Researcher: The target is a bacterial glutaredoxin family protein: MIPEVTLYQRAGCHLCEIALAQLSEIKRVHDFELTQVDIESSDELHALYLERIPVIALGGVELYDFEIDRADLESRLSAAAAR

The starting design is a 94-residue minibinder: MLRELIEKLIENPDSDLQLEINSELQKFSPDKVEKELISIFKEILKEYGENITERALREIVASFNQLVYLYPAPKSKERAKEVAKRLKKIAEER

Predicted complex (target, then binder):
Amino acid sequence: MIPEVTLYQRAGCHLCEIALAQLSEIKRVHDFELTQVDIESSDELHALYLERIPVIALGGVELYDFEIDRADLESRLSAAAAR
Amino acid sequence: MLRELIEKLIENPDSDLQLEINSELQKFSPDKVEKELISIFKEILKEYGENITERALREIVASFNQLVYLYPAPKSKERAKEVAKRLKKIAEER
């Protein structure tokens, strides 16, 4: 089963751009599906996430806000791939 | 310039001004960022009072959160969360 990583983000968010670049680098070594959710697409997403972005989830579970812990994410992706 | 950007958010909360606000905020001394942000926020709330929308407040707080997460070094989610709480409490008491 391919893990799903979700990035909650919006245009103009500098930290979100850094997180996306890091996810792209990690994806070169680890197989996962990356989904970007634009929080401007609904008022509910905007209200929930604007003060926390970027938010990164794995399999629907939010793991990080503001910045990715790369070693932790890579460990989780390796564990998911072994299953 | 920062005050003008915040006034634009108050007048049009759907404006995408976060990059411009973040750029102006980086001009502050790193060791004074939190103090300067809180001072500016208080002055604007006194001036505008209840004319500030919930969306404009959230956009201002979001811009401040990213900067205080980065500065002063080292980065701190706890500092960002504490500043967000303080800004929201100040807004509630206005």

How does it sit?

Modeller: Every structure and binding outcome here comes from computation, not measurement. The binder's fourth helix supplies most contacts, running from target Asp43 and His46 past Leu50 to Leu15 and Phe66. Its second helix reaches target Arg10, and lysines in its fifth helix pair with target Asp65 and Glu51. This is our first template, the best design so far, on which edits are made.

Researcher: Binder Gln66, in helix four, touches target Leu15 and Ile53. In helix five, Lys77 and Lys88 make those charge pairs, and Ala80 grazes target Phe66. True or false: Q66M+K77E+A80L+K88R makes it a weaker binder.

Modeller: True, it is predicted to weaken, with no reliable placement on the target. Reversing a charge beside target Asp65 could hurt, but the edits' effects cannot be separated here.

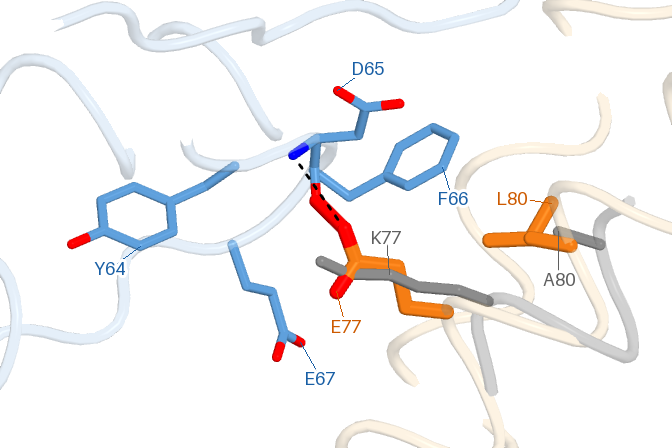
K77E and A80L near target Asp65 and Phe66, with old side chains gray, new ones orange and target residues blue. Only one of the repeated predictions is pictured each time, with dashes for its possible hydrogen bonds; only those that persist from model to model count as bonds in the text.

Researcher: Binder Gln66 lies against target Leu15 and hydrogen-bonds to the backbone of target Ile53. True or false: Q66M alone would outperform the template.

Modeller: False, it is expected to underperform, and its pose is uncertain. Methionine offers a greasy surface but lacks glutamine's amide, so the backbone bond probably matters.

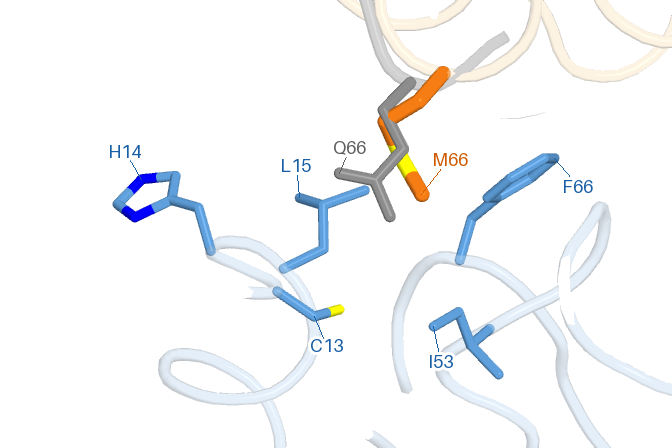
Q66M beside target Leu15 and Ile53.

Researcher: Binder Glu59, in helix four, forms a salt bridge with target Arg10, hydrogen-bonds to His46 and touches Leu50, though it sits near the target's like-charged Glu40. Is E59L a stronger binder?

Modeller: No, it is modelled as weaker, without a dependable pose. Losing the polar partners likely costs more than relieving the repulsion gains.

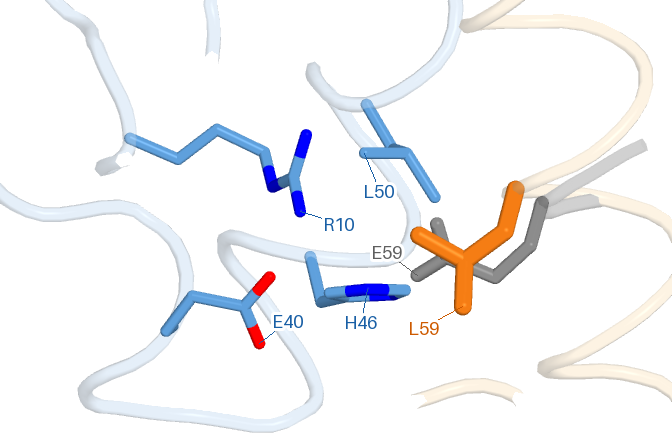
E59L among target Arg10, Glu40, His46 and Leu50.

Researcher: Near binder Glu59, Val61 and Ala62 rest on target Glu51 and Leu50 respectively, while binder Leu19 in helix two brushes target Gly12. What verdict would you give L19F+E59S+V61A+A62M?

Modeller: Unfavourable; predicted binding goes down and no clear pose emerges. A lost salt bridge or crowding by methionine might contribute, though neither is isolated.

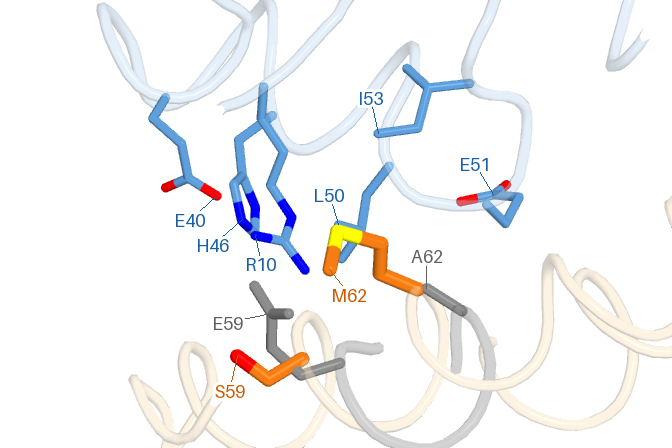
E59S and A62M near target Arg10, His46 and Leu50.

Researcher: Q66N shortens the side chain that bonds to the target's Ile53 backbone, keeping its amide. Is binding tightened or loosened?

Modeller: Loosened, by the look of the prediction, which cannot place the binder securely. Taken with methionine, this suggests the position needs both glutamine's amide and its reach.

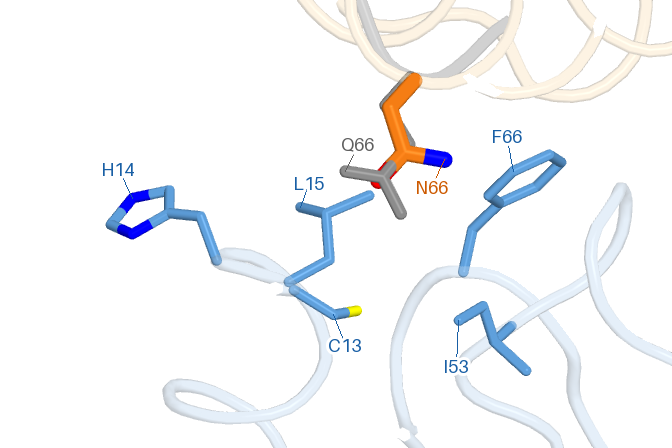
Q66N beside target Leu15 and Ile53.

Researcher: In binder helix two, Gln18 hydrogen-bonds to target Arg10 and Leu19 skims target Gly12. Binder Glu7, in helix one, and Phe28, in a loop, have no lasting contacts. Would E7L+Q18E+L19K+F28Y outcompete the template?

Modeller: Plausibly not; they look evenly matched in the predictions, so the template stays. Binder Glu18 now touches and hydrogen-bonds to target His14, while the other new residues stay free. One polar contact may simply replace another.

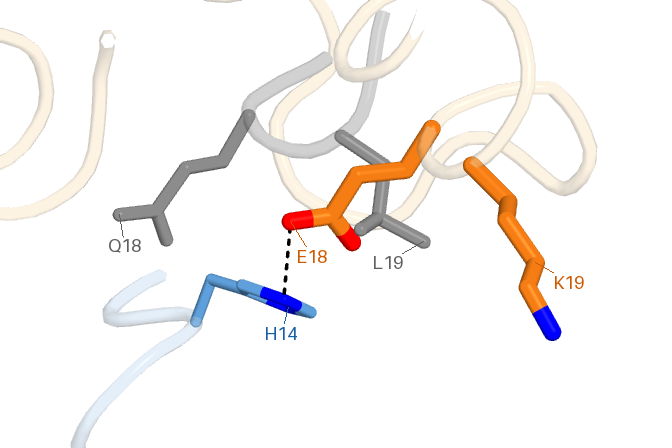
Q18E and L19K near target His14, with the old binder laid onto the new pose.

Researcher: True or false: L19S, replacing the leucine that grazes target Gly12, makes the binder weaker.

Modeller: False; computed binding barely shifts, and the edit is not kept. Binder Ser19 has no steady partner, and the leucine probably contributes little in this pose.

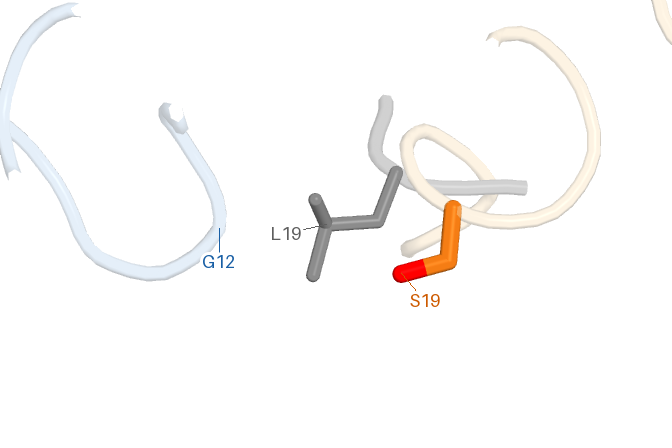
L19S near target Gly12.

Researcher: Binder Asp16, in helix two, forms a salt bridge with target Arg10. True or false: D16I would outperform the template.

Modeller: True, it is predicted to, and it becomes the template. Binder Ile16 lies against target Arg10 and Glu40, and binder Arg58 gains a salt bridge to target Asp43. Charged side chains have hydrocarbon stems, which may suit isoleucine here.

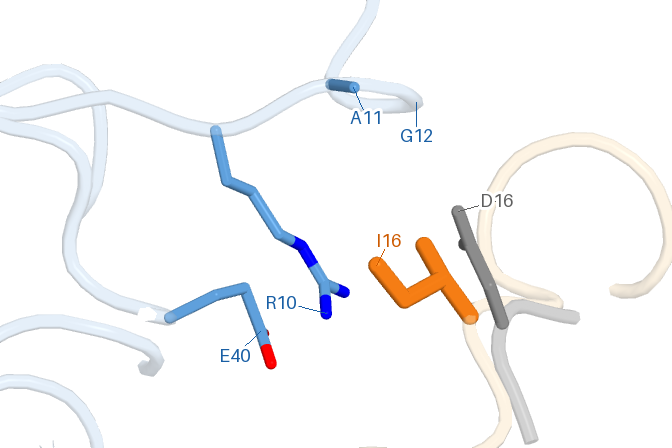
D16I beside target Arg10 and Glu40.

Researcher: Binder Ala84, in helix five, has no consistent target contact. Is A84I a stronger binder?

Modeller: No, it is computed to be weaker and is left out. Binder Ile84 reaches target Phe66, but helix two loses contacts with target Glu40, Arg10 and Gly12. The local gain may come at the expense of the overall fit.

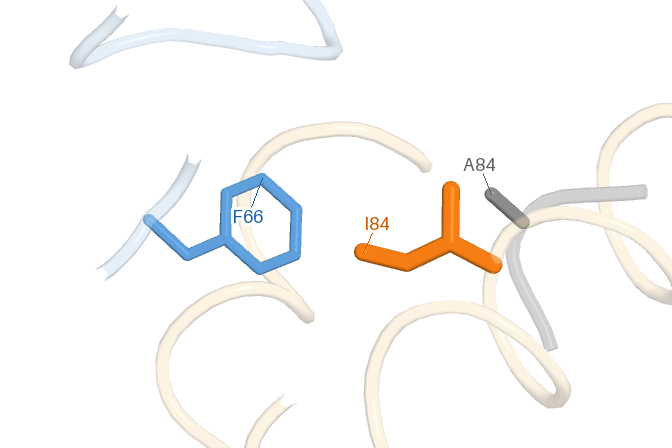
A84I beside target Phe66, with the old binder laid onto the new pose.

Researcher: Along binder helix four, Arg55 pairs with target Glu40 and Asp43, and Gln66 bonds to target Ile53. Binder Tyr69 covers target Leu15, Phe66 and Glu67, and binder Leu70 meets target His14 and Leu15. Your verdict on R55S+Q66L+Y69F+L70Y?

Modeller: Unfavourable; predicted binding falls sharply, leaving no trustworthy pose. Removing several polar groups together is a plausible cause.

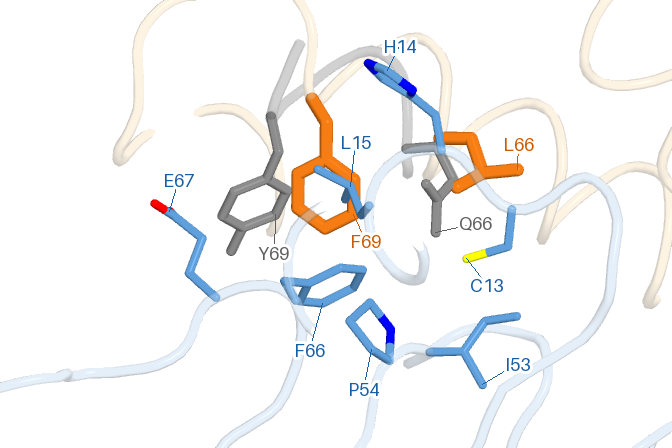
Q66L and Y69F near target Leu15, Ile53 and Phe66, with the variant laid onto the earlier pose.

Researcher: Binder Ser29 sits in a loop without a regular target partner. With S29D, is binding tightened or loosened?

Modeller: Loosened, as modelled. The aspartate finds no partner either, so the contacts do not explain it.

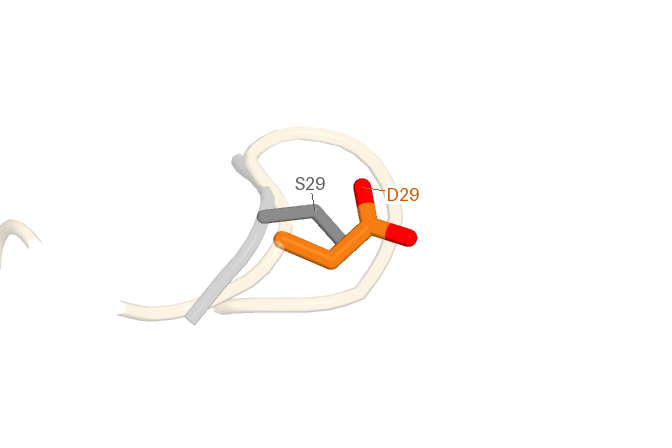
S29D, with no target residue close enough to draw.

Researcher: Binder Leu19 now touches target Gly12 and His14. Binder Arg58 and Glu59 pair with target Asp43 and Arg10 respectively, and the binder's loop residue Lys75 is free. Would L19S+R58Y+E59L+K75R outcompete the template?

Modeller: No, it is expected to lose heavily, and its placement is unresolved. Giving up both salt bridges could explain that, without singling out one edit.

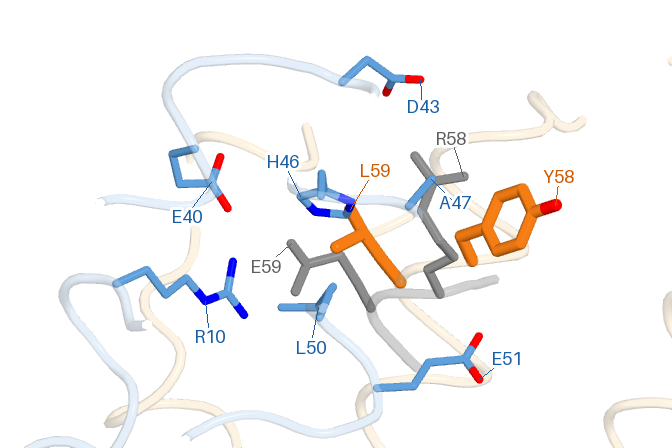
R58Y and E59L near target Arg10, Asp43 and His46, with the variant laid onto the earlier pose.

Researcher: Binder Ala56, in helix four, makes no stable target contact. True or false: A56D makes the binder weaker.

Modeller: False, it is predicted to become far stronger, giving a new template. Binder Asp56 has no steady contact itself. Elsewhere, binder Pro13 settles on target Arg10, and binder Ser15 touches target His14 and hydrogen-bonds to target Glu17, while binder positions 16, 18 and 19 shed earlier contacts. The effect seems indirect, and the contacts do not reveal what drives the shift.

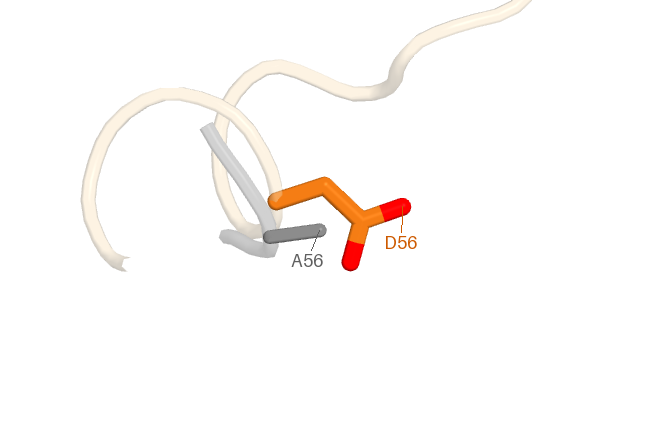
A56D, with no target residue close enough to draw.

Researcher: Binder Ser15 and Leu19 both meet target His14, and binder Glu59 still pairs with target Arg10. Binder Asn65, in helix four, bonds to the target's Glu51 backbone and touches its Phe66. True or false: S15P+L19R+E59L+N65F would outperform the template.

Modeller: False, it is computed to underperform badly, with no convincing pose. Several hydrogen-bonding side chains disappear, and E59L alone already looks unfavourable, so the damage may be shared.

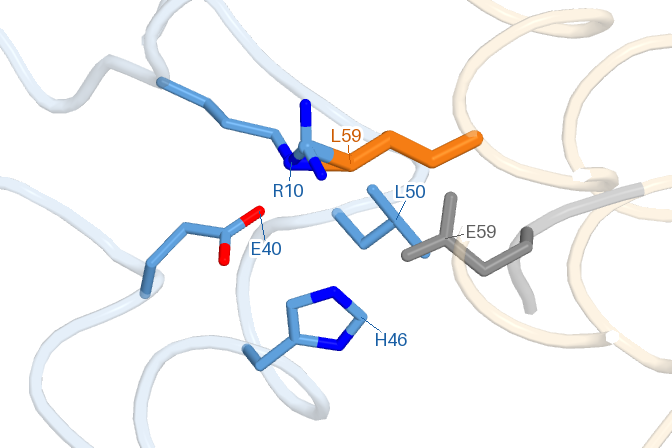
E59L near target Arg10, Glu40, His46 and Leu50.

Researcher: Binder Gln18 now bonds to the target backbone at Gly12 and His14. Binder Ile16, Ala84 and loop residue Ser76 lack steady contacts. Is I16D+Q18E+S76D+A84I a stronger binder?

Modeller: Yes, stronger in the prediction, and all four edits enter the template. Binder Glu18 bonds to the target's His14 backbone, binder Ile84 meets target Phe66, and both new aspartates stay free. Binder Ser15 also gains a backbone-to-backbone bond with target Gly12. No single edit earns the credit, but the preferences at positions 16 and 84 may depend on the surrounding design.

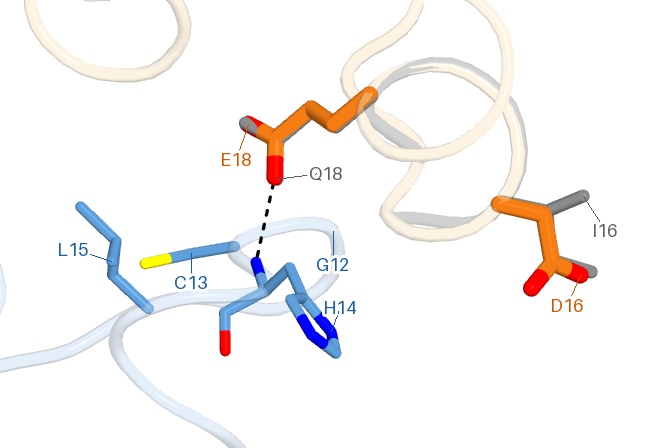
Q18E and I16D near target Gly12 and His14.

Researcher: Binder Pro13, in the loop before helix two, rests against target Arg10. What verdict would you give P13T?

Modeller: Unfavourable; modelled binding drops steeply. Threonine loses that contact, and binder Ser15 and Glu18 lose their bonds to the target backbone. Proline's rigid ring probably helps hold this segment in position.

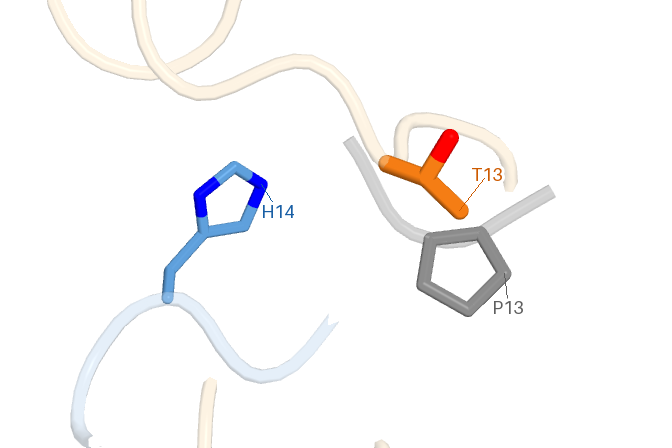
P13T and target His14, with the old binder laid onto the new pose.

Researcher: Binder Leu19 touches target His14, and binder Tyr69 hydrogen-bonds to target Glu67. Binder Arg55 pairs with target Glu40 and Asp43, and binder Lys88 with target Glu51. With L19H+R55T+Y69I+K88H, is binding tightened or loosened?

Modeller: Greatly loosened, going by the prediction. Binder His19 and Thr55 disengage, and His88 only brushes target Glu51. Binder Ile69 keeps tyrosine's packing partners without the hydrogen bond. These losses likely add up.

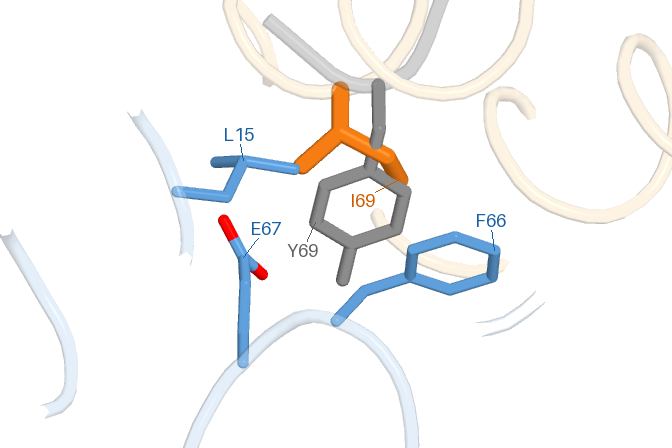
Y69I beside target Leu15, Phe66 and Glu67.

Researcher: L19K alone replaces the leucine lying against target His14. Would it outcompete the template?

Modeller: No, it is predicted to lose by a wide margin. Binder Lys19 makes no lasting contact, and binder Pro13 and Ser15 let go of target Arg10 and Gly12. Earlier designs tolerate serine or lysine here, so leucine seems to matter once it is seated on the target's His14 ring.

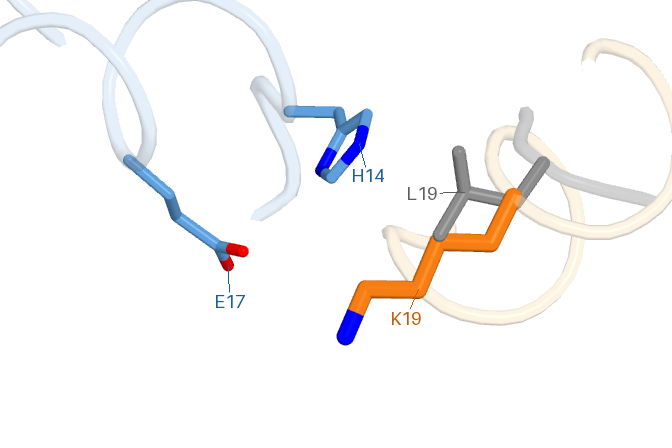
L19K near target His14 and Glu17.

Researcher: Binder Glu18 hydrogen-bonds to the backbone of target His14. True or false: E18K makes the binder weaker.

Modeller: True, it is expected to become much weaker. Binder Lys18 bonds to the target's Gly12 backbone instead, while binder Ser15 loses that partner and binder Pro13 leaves target Arg10. Lysine's side chain cannot accept a hydrogen bond as glutamate or glutamine can, which may rearrange this patch.

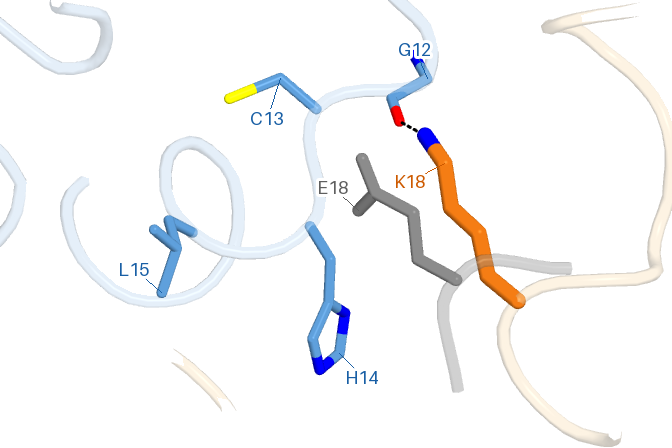
E18K near target Gly12 and His14.

Researcher: Which design comes out best overall?

Modeller: The one carrying Q18E+A56D+S76D+A84I, with position 16 back at its original aspartate. It is predicted to bind far better than the start, and its interface is modelled with confidence.

Its sequence is: MLRELIEKLIENPDSDLELEINSELQKFSPDKVEKELISIFKEILKEYGENITERDLREIVASFNQLVYLYPAPKDKERAKEVIKRLKKIAEER

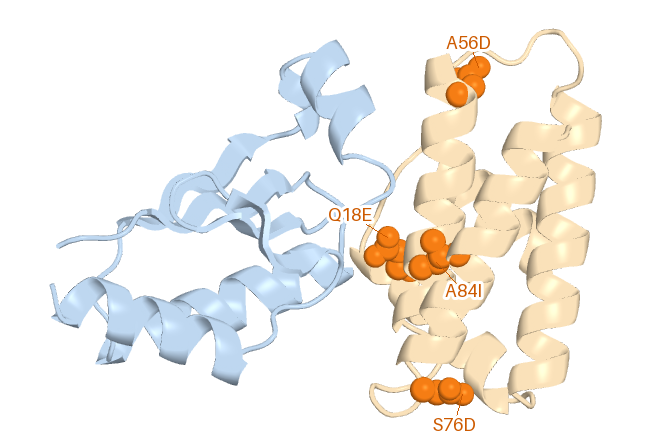
The final complex, with the target pale blue, the binder pale orange and side chains that differ from the start as orange spheres.

Researcher: What does this target want from a binder?

Modeller: The predictions favor a fourth helix with complementary charges: Arg55 and Arg58 facing the target's acidic Glu40 and Asp43 patch, and Glu59 facing target Arg10 and His46. Further along, they favor binder Gln66, whose amide reaches the target's Ile53 backbone. The best design also uses Asn65, Tyr69 and Ile84 around target Phe66, and Lys77 and Lys88 against target Glu67 and Glu51, though their individual benefits are unproven.

Around target Arg10, Gly12 and His14, the predictions favor a binder with rigid Pro13, small polar Ser15, a hydrogen-bond acceptor at 18 and hydrophobic Leu19, an arrangement that appears with Asp56. They argue against shortening Gln66 or removing its amide, making position 59 hydrophobic and, once that arrangement forms, putting threonine at 13 or lysine at 18 or 19.